Side-chain replacements in a nanobody modelled against a GNAT family acetyltransferase

The target is an acetyltransferase (GNAT) family protein from Streptomyces sp. PsTaAH-137.

Target sequence: MNCGPNAIRTDTVGTTGLLAVERKESRDVIGYCGLIDTGRGATGEPEIAFELLKRSQRRGYATEASLAVLEWARSSGYERLWATVWDWNTASRRVLAKIGFTETDRKEVDPVRGTTLFVTLRL

Starting nanobody, numbered sequentially along the chain: QVQLQESGGGLVQAGGSLRLSCAASGTLVRLLPLGWYRQAPGKEREFVATIDADGDTNYADSVKGRFTISRDNAKNTVYLQMNSLKPEDTAVYYCAVIFRGGFQAPYKIVYWGQGTQVTVSS

Folding the sequences together gives this model.
């Protein structure tokens, strides 16, 4: 199972698991996805992570990458994932809700940059 | 595993220049933003500069116009050219791999280097 259309999984040693996101048609790498342990959640409850290169960004790729990471996490035995998002970023909040994340009461306030929302998904 | 190794620190007089290097190793590190942070004794580690995989840069206000971050993807190395150094630039400088949550979330540091000392004498 790949992140998005053609993620190439690499077993990053250490505290994070990152995979390349590769398009099937062109076989070019367009970003990374995976799970990262930021230490901000319970042990074994990592944060979903991905980033697409600017020249390859498309709204559908973010959703595909997220769903692929969820599937990989489920098959790997994880029970809960987290994500973070700025409260003002309504587009990303809608994507997170659509893929099954639920907003929690946990927040971090930055008076200049905004409020970070913590959202979670049970697998 | 991601490994970060800084070099290029040292003692320099005010007004001088130094170039820091950070060799990064590990799978896919060239796709990640890299950056420099610094910590003076008794102070919190603070942001200095970042460069993403596309080459876009961002700088702390205190170093704009004096410091330049760059990267060499063939060598997996990030550089910090520091010009017009001031005594307040004295700190341990740390290389970092920076991570975003994919939803335009706040940046997170997931890997730190060991640090290199920069001392600027008046």
């Amino acid at each position: 199972m790949n992140c998005g259309p053609n993620a190439i999984r690499t077993d990053t040693v250490g505290t994070t698991g990152l995979l390349a996101v590769e398009r099937k048609e062109s076989r070019d790498v367009i970003g990374y996805c995976g799970l990262i342990d930021t230490g901000r959640g319970a042990t074994g409850e990592p944060e979903i992570a991905f980033e697409l290169l600017k020249r390859s960004q498309r709204r559908g790729y973010a959703t595909e990458a997220s769903l692929a990471v969820l599937e990989w996490a489920r098959s790997s035995g994880y029970e809960r994932l987290w994500a973070t998002v700025w409260d003002w970023n309504t587009a990303s909040r809608r994507v997170l809700a659509k893929i099954g994340f639920t907003e929690t009461d946990r927040k971090e306030v930055d008076p200049v940059r905004g409020t970070t929302l913590f959202v979670t998904l049970r697998l | 595993q991601v490994q970060l190794q800084e070099s290029g620190g040292g003692l320099v007089q005010a007004g001088g220049s130094l170039r820091l290097s950070c060799a990064a190793s590990g799978t896919l590190v060239r796709l990640l933003p890299l950056g420099w942070y610094r910590q003076a004794p008794g102070k919190e580690r603070e942001f200095v500069a970042t460069i993403d995989a596309d080459g876009d840069t961002n700088y702390a206000d205190s170093v704009k116009g004096r410091f330049t971050i760059s990267r060499d993807n063939a060598k997996n190395t990030v550089y910090l050219q520091m010009n017009s150094l001031k005594p307040e630039d004295t700190a341990v400088y740390y290389c970092a791999v920076i991570f975003r949550g994919g939803f335009q979330a706040p940046y997170k540091i997931v890997y730190w280097g060991q640090g290199t000392q920069v001392t600027v004498s008046s």

Every structure and binding outcome described here is a computed prediction, not a measurement.

The first candidate carries T27W and F99A, and its complex with the target is likely tighter than that of the starting design. In CDR1, Thr27 only grazes target Thr10, whereas Trp27 lies against target Ala20 and Val29. In CDR3, Ala99 retains the phenylalanine's contacts with target Tyr32 and Ile36 but gives up Leu18. The binder shifts, and its Arg100 gains a backbone hydrogen bond to target Phe50 while its Phe103 loses some packing. Covering nonpolar surface with an indole may help, although neither replacement is tested alone. This candidate becomes the parent.

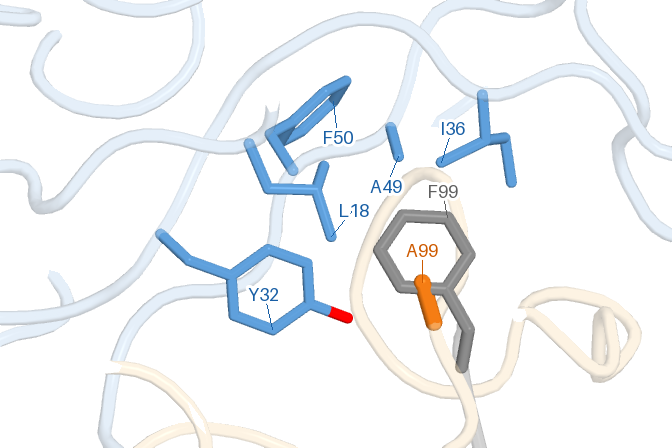
F99A beside target Leu18, Tyr32 and Ile36, with the old side chain in gray, the new one in orange and target residues in blue. Dashes in these pictures mark polar contacts in a single prediction; the text counts only contacts that most of the models share.

Assuming the parent acquires L31V and R100I, the complex is expected to be far less stable. In the parent, Leu31 touches target Ala20 and Val29, while Arg100 forms a salt bridge with target Glu51 and backbone hydrogen bonds to Tyr32 and Phe50. The candidate cannot be placed reliably on the target. Loss of the positive charge is a plausible cause, but the shorter valine may contribute too.

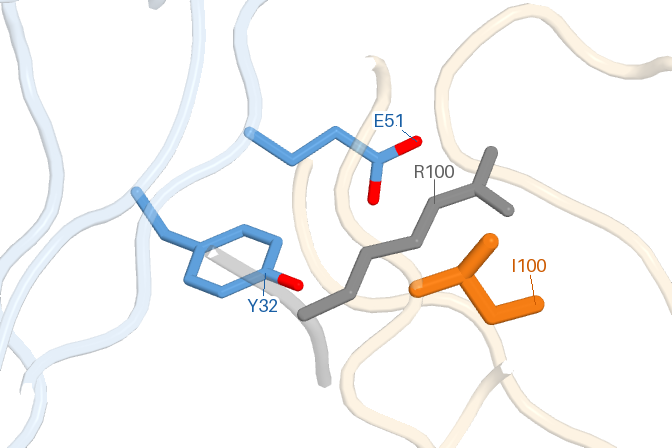
R100I with target Tyr32 and Glu51.

For P33L with A53F, the prediction is that binding deteriorates. Binder Pro33 rests on target Tyr32, whereas Leu33 finds no lasting partner. Binder Phe53 spreads over target Ile30, Gly31, Tyr32 and Leu53, where alanine scarcely reached Leu53. The binder also moves, separating its Trp27 from target Val29 and its Asp54 from target Lys54. The new ring may gain its contacts at the expense of the wider fit, and the parent is kept.

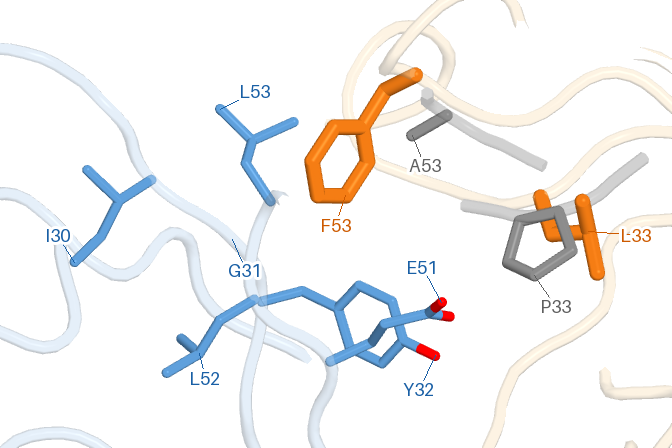
A53F and P33L with target Ile30, Gly31, Tyr32 and Leu53.

Predicted affinity after K108E is greatly reduced. Lys108 in CDR3 lies along target Ile36 and Thr38, forms a salt bridge with Glu47 and donates a hydrogen bond to Thr84. With glutamate, no dependable binding arrangement emerges. Although target Arg40 is nearby, the result suggests that placing a carboxylate opposite target Glu47 costs more than the arginine can repay.

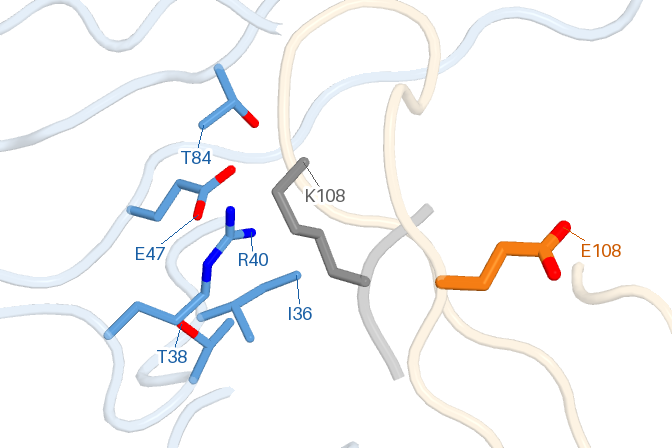
K108E among target Ile36, Thr38, Arg40, Glu47 and Thr84.

The complex formed by the binder bearing R100M and G101P is likely much looser than the parent's. Methionine cannot reproduce the salt bridge from binder Arg100 to target Glu51. Proline restricts the backbone and removes an amide hydrogen where binder Gly101 skims the target strand at Ile48, Ala49 and Phe50. Either change could unseat CDR3, but the modelled placement is too uncertain to show new contacts.

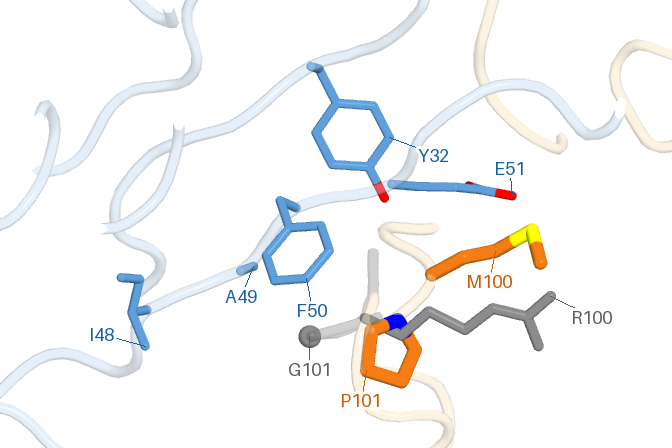
R100M and G101P with target Tyr32 and the strand from Ile48 to Glu51.

If the binder acquires K108D, the complex is predicted to be far less stable. Aspartate is both acidic and short, so it is poorly suited to replace the lysine's charge pairing with target Glu47 or its reach across Ile36, Thr38 and Thr84. As with glutamate, the binder has no convincing placement. The two results together suggest that negative charge is unwelcome here, and the parent keeps Lys108.

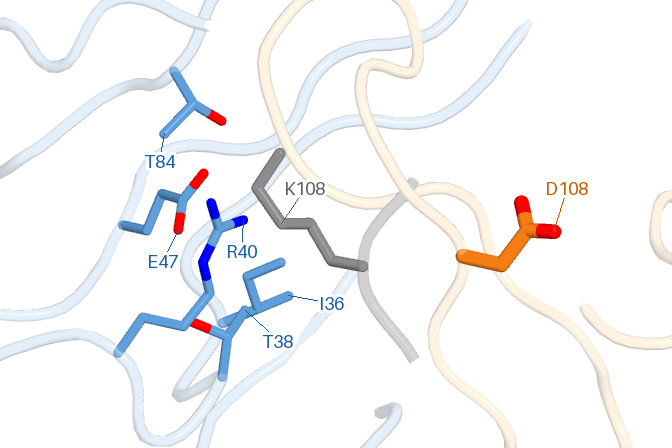
K108D among target Ile36, Thr38, Arg40, Glu47 and Thr84.

For D54E, the computed conclusion is that binding holds steady. Asp54 in CDR2 touches target Leu53 and Lys54 and hydrogen bonds to the Lys54 backbone. The longer glutamate preserves these contacts, reaches the backbone of target Arg55 and forms salt bridges with both basic residues. The added interactions bring no clear benefit, perhaps because ordering flexible side chains and stripping their water offsets the attraction. The replacement is not carried forward.

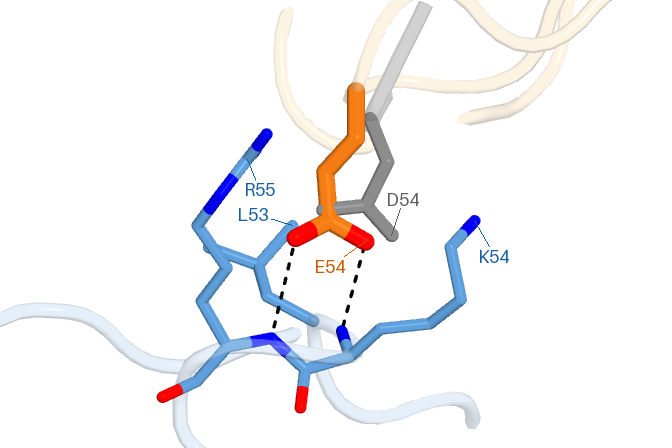
D54E beside target Leu53, Lys54 and Arg55.

Modelled affinity after L31I and L32I is improved. Binder Ile31 keeps the leucine's contact with target Val29 but loses Ala20, and binder Ile32 only brushes target Leu18 and Tyr32, against which the leucine packed. The nanobody resettles, bringing its Val110 onto target Leu18 while its Trp27 and Leu28 lose contacts. These changes, mostly losses, do not readily explain the gain, though branching near the backbone may favor a different CDR1 shape. Both isoleucines pass into the new parent.

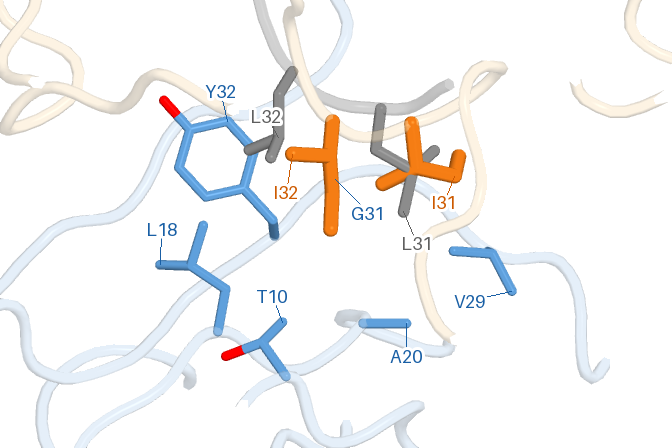
L31I and L32I with target Leu18, Ala20, Val29 and Tyr32.

With F103D, the complex is likely about as tight as the parent's. Binder Phe103 sits against target Phe50, Ser92 and Leu96. Aspartate forfeits that packing and approaches the like charge of target Glu51, while its backbone gains a hydrogen bond to target Asn89. The contacts do not make clear why so drastic an exchange is tolerated, but the ring appears dispensable in this setting. The parent retains Phe103.

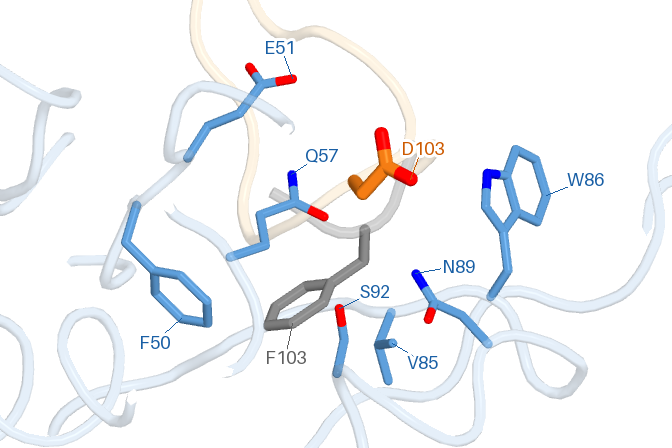
F103D with target Phe50, Glu51, Asn89 and Ser92.

Should the binder acquire Y107K, the complex is expected to be much less stable. Binder Tyr107 makes only glancing contact with target Tyr32 and Glu51, and lysine makes no persistent contact, despite the nearby acid. Elsewhere, binder Val110 leaves target Leu18 and binder Ala105 meets target Thr84. So large a penalty is hard to explain from these contacts; the tyrosine may help hold CDR3 in shape. It stays in the parent.

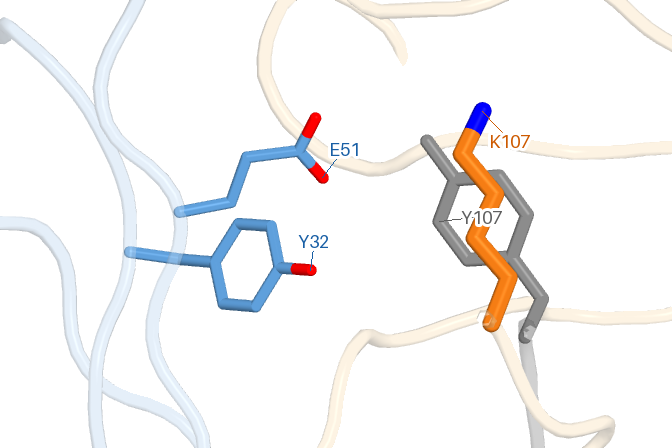
Y107K beside target Tyr32 and Glu51.

For P33I, the prediction is that binding improves. Binder Pro33 contacts target Tyr32, while isoleucine has no consistent target partner, so the benefit is probably indirect. The binder repositions, and its Trp27 gains target Leu19, Ala20 and Tyr32 as its Asp54 gives up some contacts. Replacing proline may let CDR1 seat the indole more fully. Leucine here accompanied a loss, but alongside A53F and in an earlier parent, so the two isomers are not directly comparable. This candidate becomes the parent.

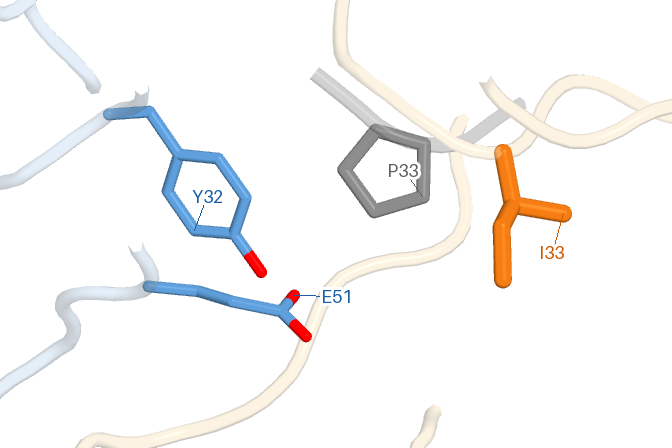
P33I beside target Tyr32 and Glu51.

Computed affinity after D52T and P106R is essentially unchanged. Neither residue at binder position 52 holds a contact with the target. Binder Pro106 lies against target Trp86 and Thr116, whereas arginine pairs with target Glu108 and hydrogen bonds to Thr116, close to the positive charge of target Arg40. Binder Asp56 gains a salt bridge to target Lys54, but binder Arg100 loses its bridge to target Glu51. The gains and losses appear to cancel, and neither replacement is adopted.

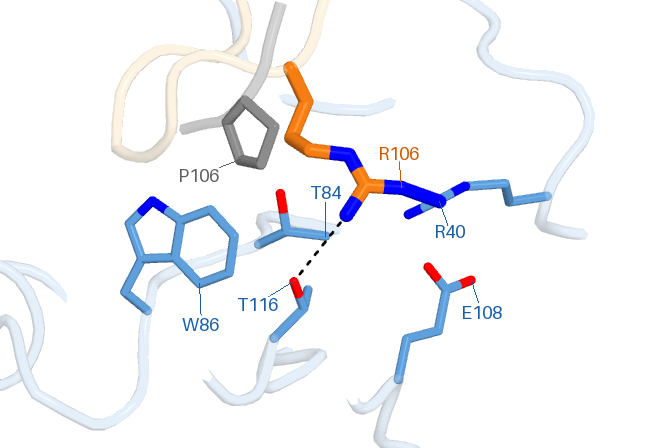
P106R with target Arg40, Trp86, Glu108 and Thr116.

The binder bearing W27Y and K108G likely forms a far looser complex than the parent does. Binder Trp27 spans target Val13, Leu18, Leu19, Ala20, Val29 and Tyr32, but tyrosine leaves this patch for target Ile8. Binder Lys108, which in this parent rests on target Thr38 near Arg40, becomes a glycine that hardly reaches the surface, and the binder shifts. Lost hydrophobic packing and a more flexible CDR3 could both contribute.

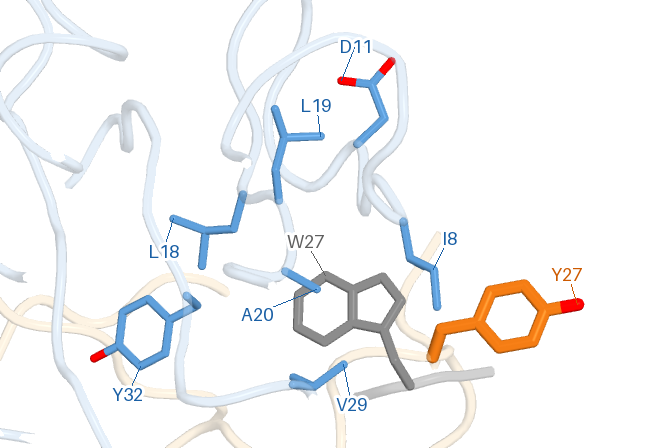
W27Y with target Ile8, Leu18, Leu19, Ala20, Val29 and Tyr32.

Assuming the parent instead acquires W27Y and R30V, the complex is predicted to be less stable. Binder Tyr27 again fails to occupy the tryptophan's patch, this time without any stable contact. Binder Arg30 only grazes target Val29, and valine does not engage the target. The contact changes point toward the missing indole as the cause, although R30V cannot be excluded. The parent stands.

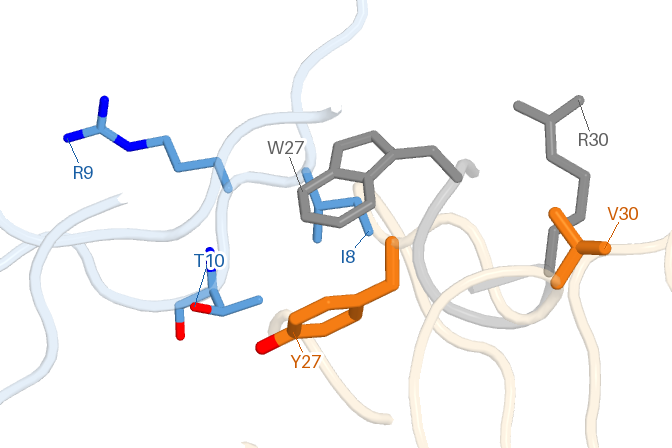
W27Y and R30V near target Ile8, Arg9 and Thr10, with the parent superimposed on the candidate's pose.

For G102S, the modelled result is that binding deteriorates sharply. Binder Gly102 makes a main-chain hydrogen bond with the backbone of target Ile48. Serine loses it and only brushes target Phe50, Thr84, Val85, Asn89 and Ser92. As the binder moves, its Trp27 parts from target Tyr32 and its Tyr107 loses a hydrogen bond to target Glu51; new contacts from binder Asp54 do not compensate. Glycine's small size or backbone freedom probably lets the loop meet the target strand, and it is retained.

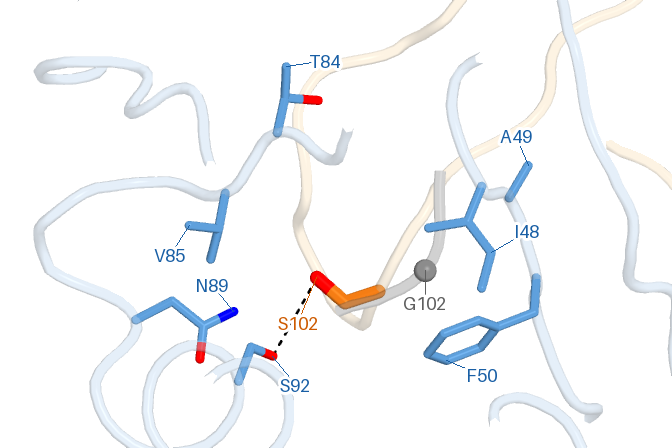
G102S with target Ile48, Phe50, Thr84, Val85, Asn89 and Ser92.

Expected affinity after W27F and I32L is greatly reduced. Binder position 32 touches target Tyr32 with either side chain, but binder Phe27 sustains none of the tryptophan's packing. Binder Ile31 also trades target Leu53 for Ala20. As with tyrosine, a single ring seems too small to hold the patch, though restoring Leu32 may also alter the loop. The parent is unchanged.

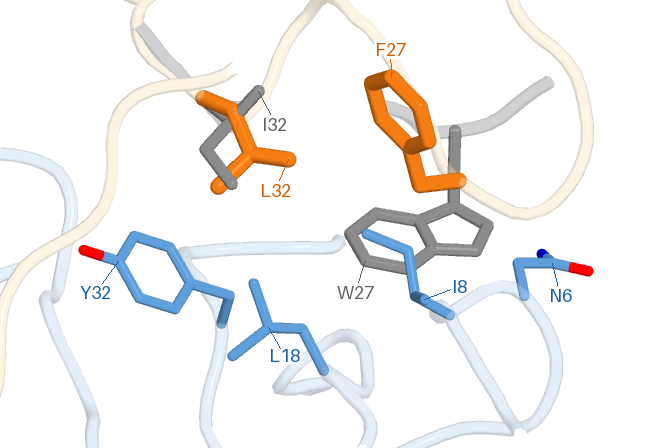
W27F and I32L with target Asn6, Ile8, Leu18 and Tyr32, with the parent superimposed on the candidate's pose.

The best design is therefore the candidate that introduces P33I, carrying T27W, L31I, L32I, P33I and F99A. It is predicted to bind far better than the starting nanobody, with moderate confidence in the modelled interface.

Final sequence: QVQLQESGGGLVQAGGSLRLSCAASGWLVRIIILGWYRQAPGKEREFVATIDADGDTNYADSVKGRFTISRDNAKNTVYLQMNSLKPEDTAVYYCAVIARGGFQAPYKIVYWGQGTQVTVSS

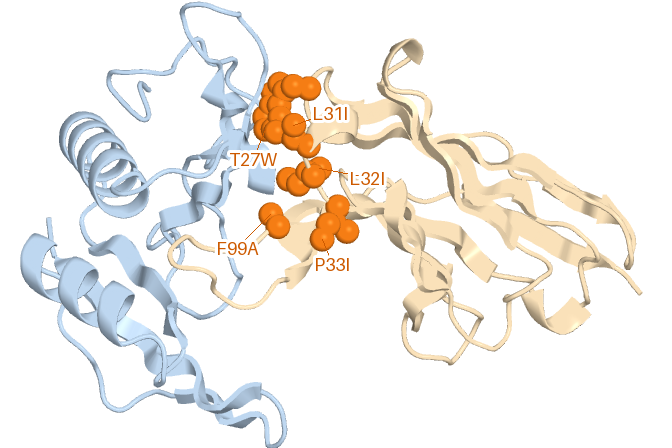
The whole final complex, with the target in pale blue, the binder in pale orange and the side chains that differ from the start as orange spheres.

Against this target, the predictions favor a hydrophobic CDR1 over the surface formed by target Leu18, Leu19, Ala20, Val29 and Tyr32. Tryptophan at binder position 27 covers that surface, and every candidate that exchanges it for a smaller aromatic fares worse, though always with a second replacement. Isoleucines at binder positions 31 and 32 are favored as a pair, and isoleucine is preferred to proline at 33, apparently for how it positions the loop.

In CDR3, the predictions favor glycine at 102 for backbone pairing with the target strand, tyrosine at 107 beside target Glu51, and lysine at 108. Arginine at 100, also facing target Glu51, is worth keeping, although the evidence comes from paired replacements. Alanine suffices at 99, and binder positions 54, 103 and 106 accept the charged replacements tried without clear gain, even where new salt bridges form. The changes to avoid are an acid at 108, lysine at 107, even a side chain as small as serine at 102, and probably any loss of the indole at 27 or the arginine at 100.